# A nanobody against the chi subunit of Nitrosomonas DNA polymerase III

Target, the DNA polymerase III chi subunit: MTEIYFYSNAADKLRVACRLCEKALSQNARIIVYALNQTTLEKLDKLLWTFQQTSFLPHCFMHDDTALVKSTPIVLSGSVVLENGCTILLNLHEQCPPDFAQFKRVIEVAGQSYADKISARKRYRFYQQAGYVLHHHQLQQH

Starting nanobody (VHH): QVQLVETGGGLVQPGGSLRLSCTASGFTVKYNWMTWYRQAPGKQRELVAVIEGGKGRTNYTDSVRGRFTISRDNTKNMVYLQMNSLKPEDTAVYYCNVVGSSSWGQGTQVTVSS

The predicted pose of the binder on its target:
């Protein structure tokens, strides 16, 4: 059954997403990063490109060449589609991802704004009421 | 089986140029992030340049930016490093690699000396 990992109190959701992608790679895992807003994915692309000066986080968009998507461990997507070998879905959208139960792990990130806290609480309660295993990690400010 | 063969190293004077080549087999260069690293005696291997799989965007470590250019030939499955305005501090063994691989080639020696 899918397990839900909630990271709350994110000062910068996209930088937290980069750090979580780096962690997934260190575990030899493949990850889909989902956001409905294409502008969010484009900002993440730029940030992943420059996140680590001494190592690189290989990534592509789901709409890139199929051969590239298959060879790339971090896939940025405007839709939730199960790619072969991807076990982790990172949600940057304000609503629960459609078809999330196909993944072994779903990672949720909650920012510090009032609107973001409200939407994150709704997602958390949905997973809780639906009986999913929830792991909550409150991020440190420093 | 992933294999990488570096060639094109040699002895050059400061200010000179060299072009390094990397012949790749066992995978397709076009669809993979490719790197050049270098290792000077007694030092750890350091990143020099990277070329993105697919789109081919490039990036460089600060010490070589503006002097070195990474490129690829997808039809020959090769990666290149054009090295201009060479300095003694560029002296090292140069290695190409595919990101995510622990397999390294023999490298090619670059020596910059007057």
């Amino acid at each position: 059954m899918t397990e839900i990992y909630f990271y709350s109190n994110a000062a910068d959701k996209l930088r937290v997403a980069c750090r979580l992608c780096e962690k997934a790679l260190s575990q030899n895992a493949r990850i889909i990063v989902y956001a409905l807003n294409q502008t969010t994915l484009e900002k993440l692309d730029k940030l992943l490109w420059t996140f680590q000066q001494t190592s690189f986080l290989p990534h592509c968009f789901m709409h890139d060449d199929t051969a590239l998507v298959k060879s790339t461990p971090i896939v940025l997507s405007g839709s939730v589609v199960l790619e072969n070998g991807c076990t982790i879905l990172l949600n940057l959208h304000e609503q629960c991802p459609p078809d999330f139960a196909q993944f072994k792990r779903v990672i949720e990130v909650a920012g510090q704004s009032y609107a973001d806290k409200i939407s994150a609480r709704k997602r958390y309660r949905f997973y809780q009421q639906a009986g999913y295993v929830l792991h909550h990690h409150q991020l440190q400010q420093h | 089986q992933v294999q990488l063969v570096e060639t094109g190293g040699g002895l050059v004077q400061p200010g000179g140029s060299l072009r390094l080549s990397c012949t790749a087999s066992g995978f397709t260069v076009k669809y993979n992030w490719m790197t050049w690293y270098r290792q000077a005696p007694g030092k750890q291997r350091e990143l020099v340049a990277v070329i993105e799989g697919g789109k081919g965007r490039t990036n460089y470590t600060d010490s070589v930016r503006g002097r070195f250019t990474i490129s690829r030939d997808n039809t020959k499955n090769m990666v290149y490093l054009q090295m201009n305005s060479l300095k003694p501090e560029d002296t090292a063994v140069y290695y190409c690699n595919v990101v995510g691989s622990s397999s390294w080639g023999q490298g090619t020696q670059v020596t910059v000396s007057s």

Residues are numbered sequentially along each chain, not by an antibody scheme. All structures and binding effects described here were computed rather than measured.

The site on the target comprised helical residues D45, W49, A67, L68 and S71, strand residue H59, and loop residues Q52 to F56, P58, D64, D65 and T72.

In the starting binder, CDR1 residue Y31 lay against target D65, A67 and L68, with a backbone hydrogen bond to S71, while W33 contacted target W49, F56, P58 and H59. From CDR2, binder E52, R57 and N59 all met target W49. R57 also formed a salt bridge with target D45, and E52 sat near that same acid. Binder L47 (framework) and V50 (CDR2) touched target F56, and V99 (CDR3) touched target P58.

Each trial altered the incumbent, meaning the best design so far, and was compared with it.

## 1. G53->K

The first substitution was G53->K, and the predicted outcome was a large loss of affinity. This CDR2 glycine had only grazed target L68, and with lysine the complex could not be modelled with confidence. Glycine fits tight spaces and permits unusual backbone angles, so the loop may have depended on either property.

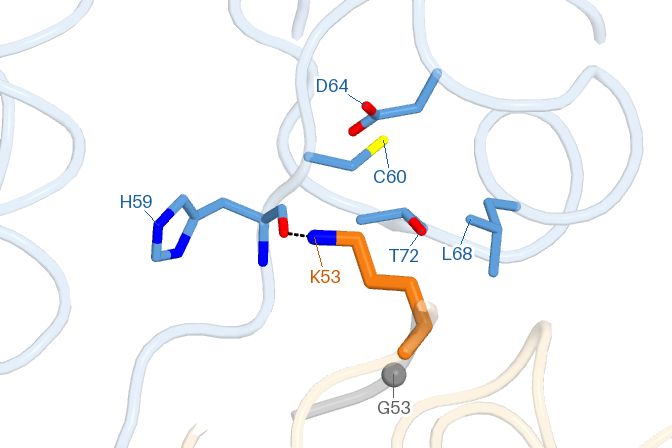
Binder G53->K near target H59, D64, L68 and T72, with the old side chain gray, the new one orange and target residues blue. The close-ups each come from a single predicted structure, whose polar contacts are dashed; a bond that most other predictions lack is treated as absent in the text.

## 2. G54->K

Predicted binding by the G54->K variant trailed far behind that of the incumbent. Like its CDR2 neighbor, G54 had made only glancing contact with target L68, and the variant had no reliable placement. Adding a side chain may have disturbed a glycine-rich turn.

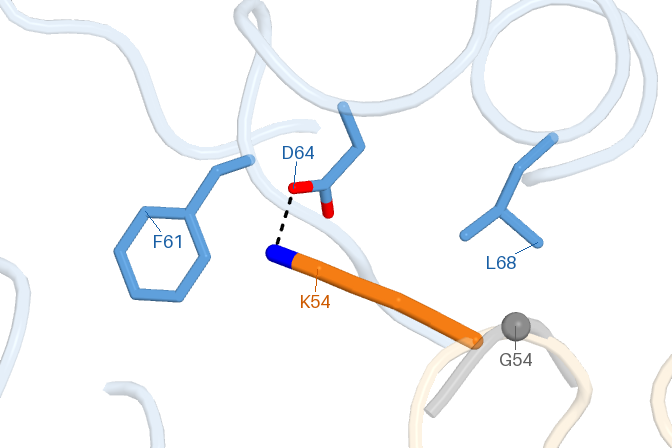
Binder G54->K with target F61, D64 and L68.

## 3. R57->V

With R57->V, the modelled grip on the target loosened sharply. The CDR2 arginine had paired its charge with target D45 and rested against the W49 ring. Valine is short and uncharged, which probably cost both interactions, although no dependable structure emerged to show it.

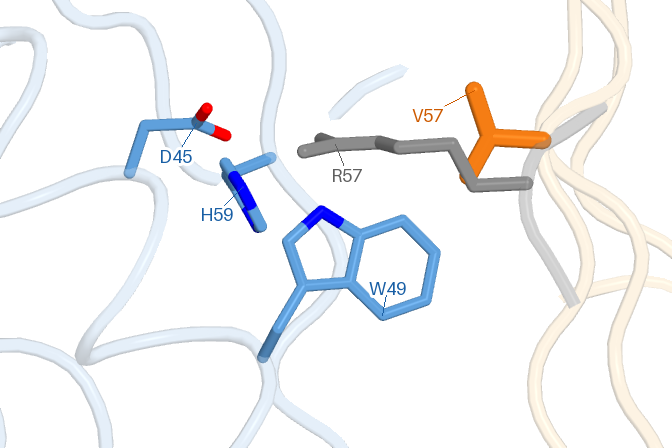
Binder R57->V with target D45, W49 and H59.

## 4. Y31->P

With Y31->P installed, the nanobody was predicted to be an inferior binder. Tyrosine had covered target D65, A67 and L68 and made the backbone hydrogen bond to S71. The variant's position was uncertain, but proline offers much less surface and constrains the backbone, either of which could have unsettled CDR1.

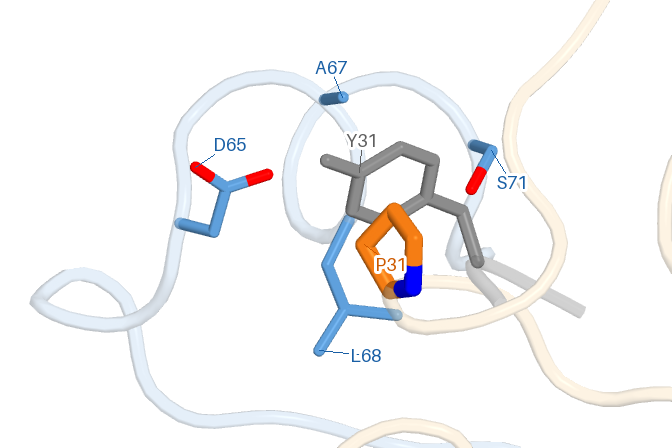
Binder Y31->P with target D65, A67, L68 and S71.

## 5. R57->V and N59->W

Together, R57->V and N59->W were likely detrimental to binding, according to the prediction. Both CDR2 residues had contacted target W49, and the pair again removed the arginine that bridged to target D45. No trustworthy pose resulted. The setback was milder than for R57->V alone, suggesting that tryptophan offset some of the cost.

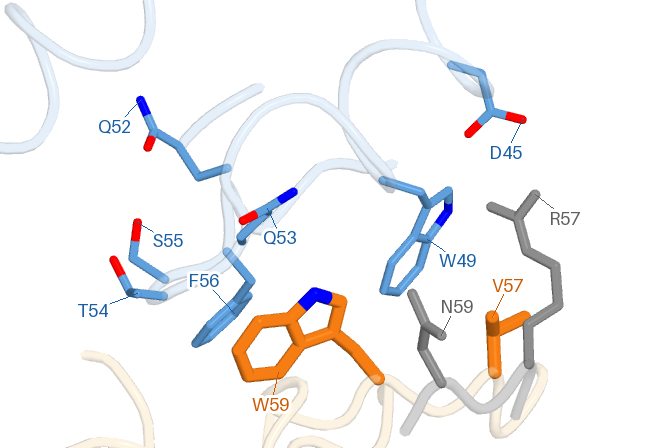
Binder R57->V and N59->W with target D45, W49 and the Q52 to F56 loop.

## 6. G53->I

For G53->I, the predicted outcome was a loss of affinity. A hydrophobic side chain might seem a natural partner for target L68, which the glycine had just brushed, yet the variant found no convincing binding mode. Lysine's charge was therefore unlikely to be the only problem at this position.

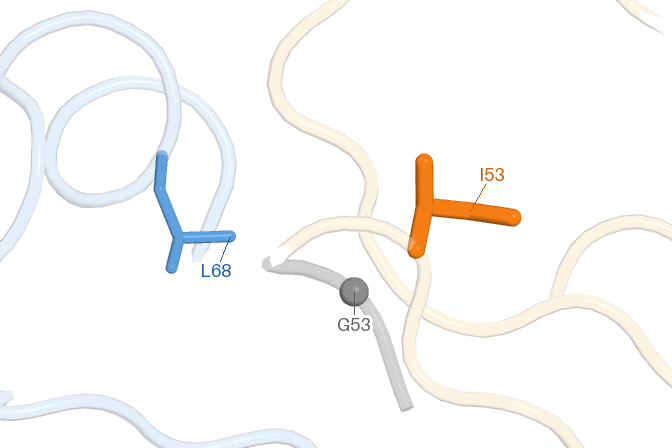
Binder G53->I beside target L68, with the variant laid onto the earlier design's pose.

## 7. G53->V

Computed binding by the G53->V variant fell short of the incumbent's. Valine is smaller than isoleucine, but it too left the complex poorly defined, with no evidence of better packing against target L68. The loop seemed to need glycine's flexibility or its lack of a side chain.

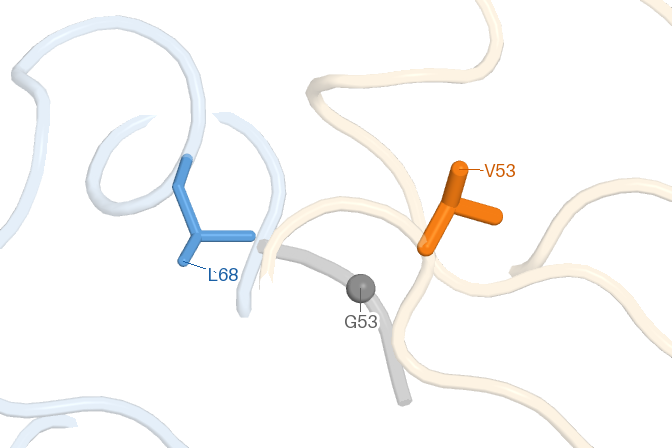
Binder G53->V beside target L68.

## 8. Y31->H and W33->G

The Y31->H, W33->G variant had a far looser predicted grip and could not be placed reliably. Histidine offered a smaller, more polar ring where tyrosine had met target D65, A67 and L68. Glycine removed the entire indole that had contacted target W49, F56, P58 and H59. That plausibly left a cavity, but the effects of the two CDR1 substitutions could not be separated.

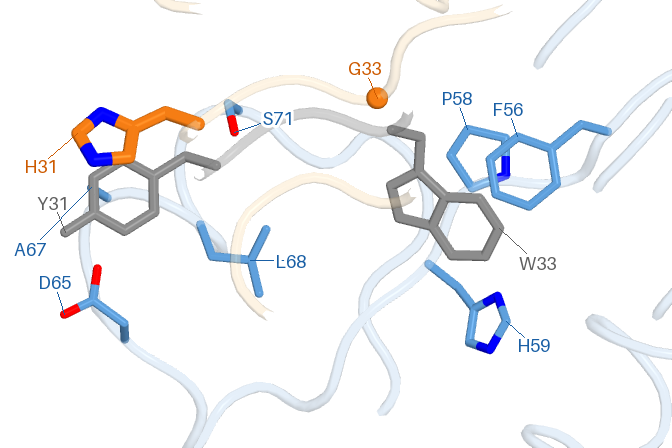
Binder Y31->H and W33->G with target F56, P58, H59, D65, A67, L68 and S71.

## 9. G54->L

Carrying G54->L, the nanobody was expected to be a poorer binder. The glycine's faint contact with target L68 gave way to an uncertain pose. Since both a charged and a hydrophobic replacement had lost ground, the shape of the turn probably mattered more here than side-chain polarity.

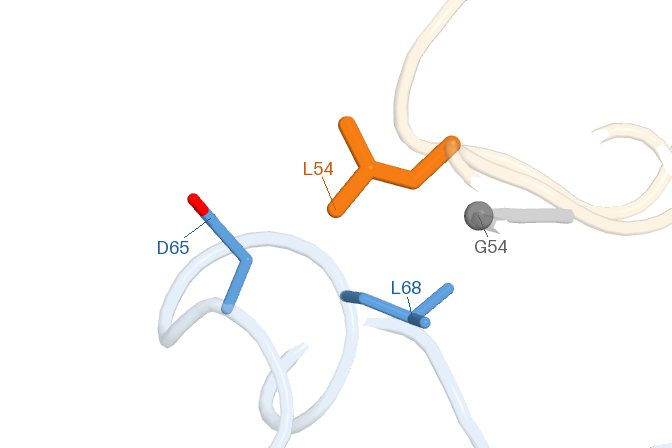
Binder G54->L with target D65 and L68.

## 10. W33->V and E52->Y

The combination of W33->V and E52->Y was predicted to be highly detrimental. Binder E52 had touched target W49 while lying close to the like charge of D45, so tyrosine could in principle have eased a repulsion. Valine, however, supplied little of the broad surface that W33 had presented to the target. With no credible pose and neither substitution tested alone, the cause remained open.

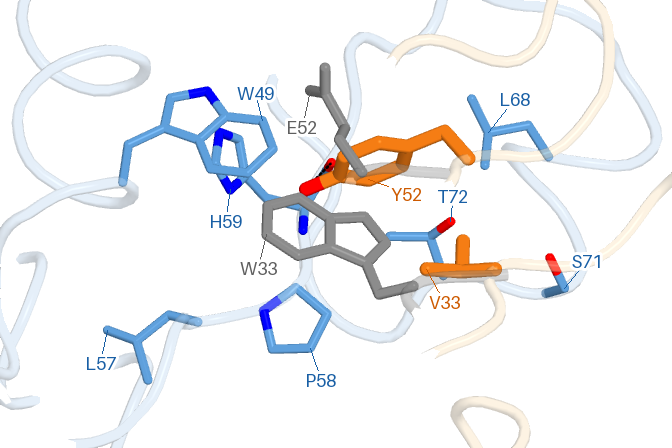
Binder W33->V and E52->Y with target W49, P58, H59, L68, S71 and T72.

## 11. N59->W

For N59->W on its own, the predicted outcome was a gain of affinity. Asparagine had reached only target W49. Tryptophan kept that contact and spread across the target loop of Q53, T54, S55 and F56, its broad ring probably suiting a patch that mixes aromatic and polar residues.

Elsewhere, binder W33 gained a hydrogen bond to target T72, binder K55 a salt bridge with target D64, and binder V99 a contact with target P73. This variant became the incumbent.

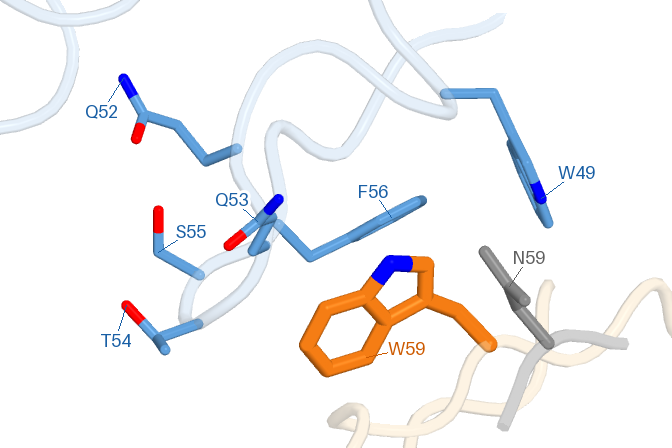
Binder N59->W with target W49, Q52, Q53, T54, S55 and F56.

## 12. V50->R

Modelled binding by the V50->R variant lagged far behind the new incumbent's. The CDR2 valine had made a compact hydrophobic contact with target F56. Arginine yielded no well-defined complex, perhaps because a long, charged side chain was hard to accommodate there.

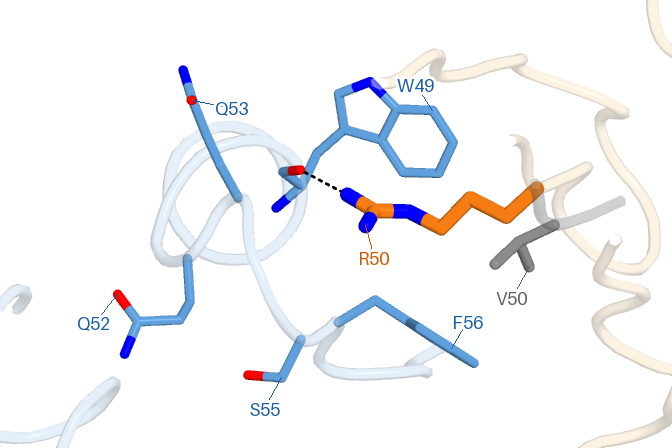
Binder V50->R with target W49, Q52, Q53, S55 and F56.

## 13. Y31->I and R57->Y

With Y31->I and R57->Y, the computed grip slackened greatly. In the incumbent, Y31 contacted target D65 and A67 and hydrogen-bonded to S71, while R57 engaged target D45 and W49. Isoleucine gave up the aromatic ring and tyrosine gave up the positive charge. The resulting pose was unreliable, and either substitution could have been responsible.

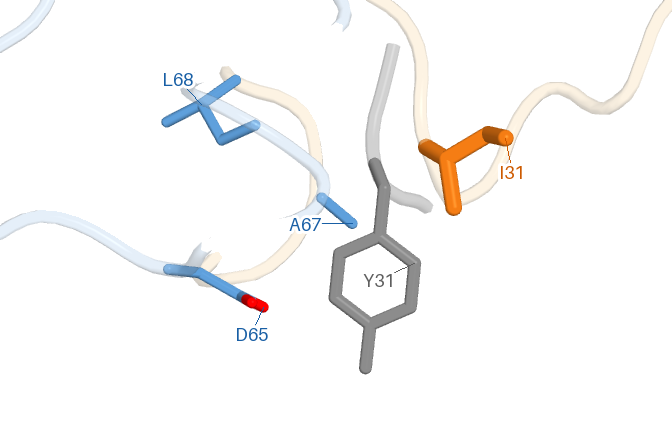
Binder Y31->I with target D65, A67 and L68.

## 14. V99->I

With V99->I installed in CDR3, the nanobody was predicted to be a superior binder. Valine had touched target P58 and P73, whereas the slightly larger isoleucine touched only P58. In the binder's framework, D62 gained a contact with target Q53 and L47 lost its contact with target F56. These shifts did not clearly explain the gain. The substitution was carried forward alongside W59.

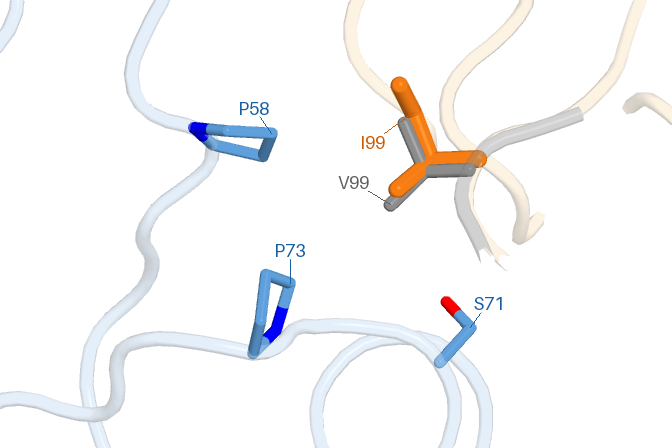
Binder V99->I with target P58, S71 and P73.

## 15. Y31->W and N32->Q

The pair Y31->W and N32->Q was predicted to be beneficial for binding. Tryptophan retained the contacts with target D65 and A67 and the backbone hydrogen bond to S71. It also reached target L68, which tyrosine had touched in the starting design but no longer did. Glutamine, like asparagine, only skimmed target S71, and binder E52 lost its contact with target W49.

The larger ring was a plausible source of the gain, but neither substitution was tested separately. Both entered the incumbent.

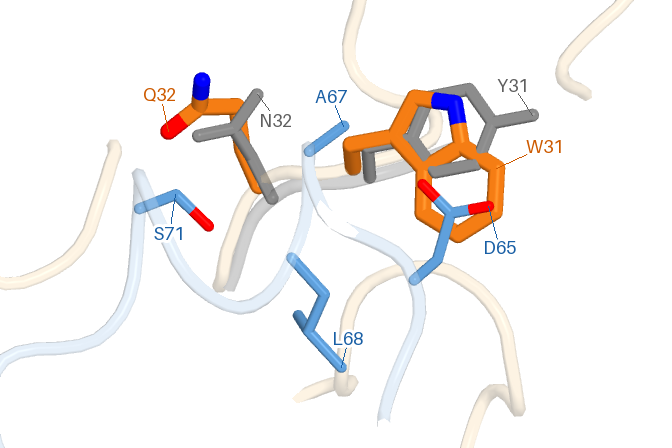
Binder Y31->W and N32->Q with target D65, A67, L68 and S71.

## 16. G53->A

For G53->A, the predicted outcome was a large loss of affinity. Alanine lightly touched target S71 as well as L68, and binder E52 regained its contact with target W49, so the contacts did not account for the drop. That even a methyl group was costly fitted the idea that this position needed glycine itself.

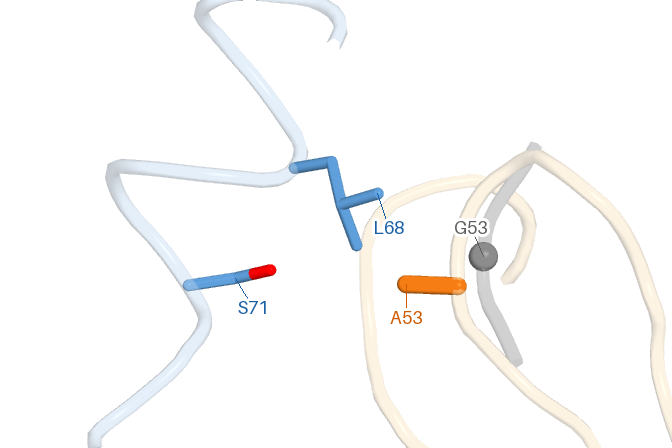
Binder G53->A with target L68 and S71.

## 17. W59->F

Predicted binding by the W59->F variant trailed that of the incumbent. Phenylalanine kept the contact with target F56 but lost those with W49, Q53, T54 and S55. Aromatic character alone was apparently not enough, and tryptophan's larger ring system seemed necessary to span the patch.

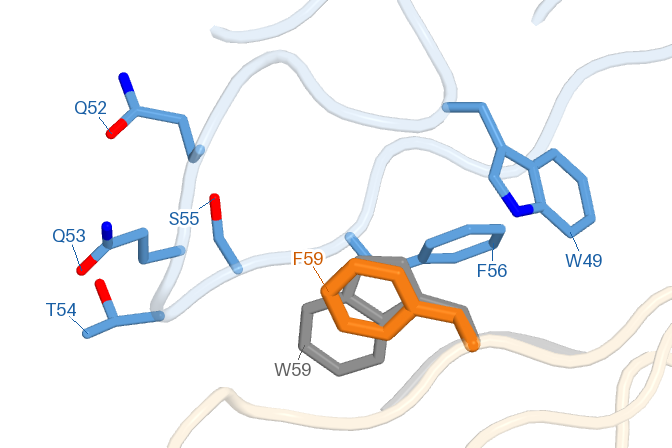
Binder W59->F with target W49, Q52, Q53, T54, S55 and F56.

## The final design

The best design was that of trial 15, carrying Y31->W, N32->Q, N59->W and V99->I. It was predicted to bind far better than the starting nanobody, and its interface was modelled with confidence.

Final sequence: QVQLVETGGGLVQPGGSLRLSCTASGFTVKWQWMTWYRQAPGKQRELVAVIEGGKGRTWYTDSVRGRFTISRDNTKNMVYLQMNSLKPEDTAVYYCNVIGSSSWGQGTQVTVSS

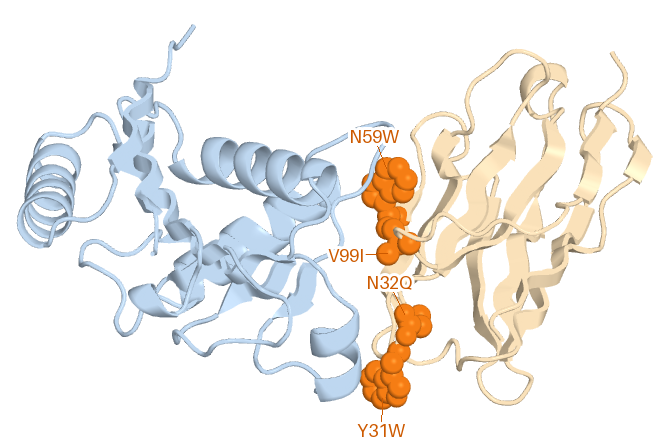
The whole final complex, with the target pale blue, the binder pale orange and side chains that differ from the start as orange spheres.

## What the predictions favor against this target

The predictions favored broad aromatic surfaces at three binder positions. W59 spanned target W49 and the Q53 to F56 loop, and outperformed both asparagine and phenylalanine. W33 contacted target W49, F56, P58, H59 and L68 and hydrogen-bonded to T72. W31 covered target D65, A67 and L68, with a backbone hydrogen bond to S71. The evidence was most direct for position 59, since the tryptophans at 31 and 33 were introduced or removed only in paired substitutions.

Around these, the models favored compact hydrophobic residues, with binder V50 against target F56 and binder I99 against target P58. Positive side chains met the target's acids, binder R57 pairing with D45 and binder K55 with D64, although K55 was never varied.

The predictions argued against replacing binder G53 or G54, removing the arginine at 57, putting arginine at 50 or proline at 31, and shrinking the interface tryptophans.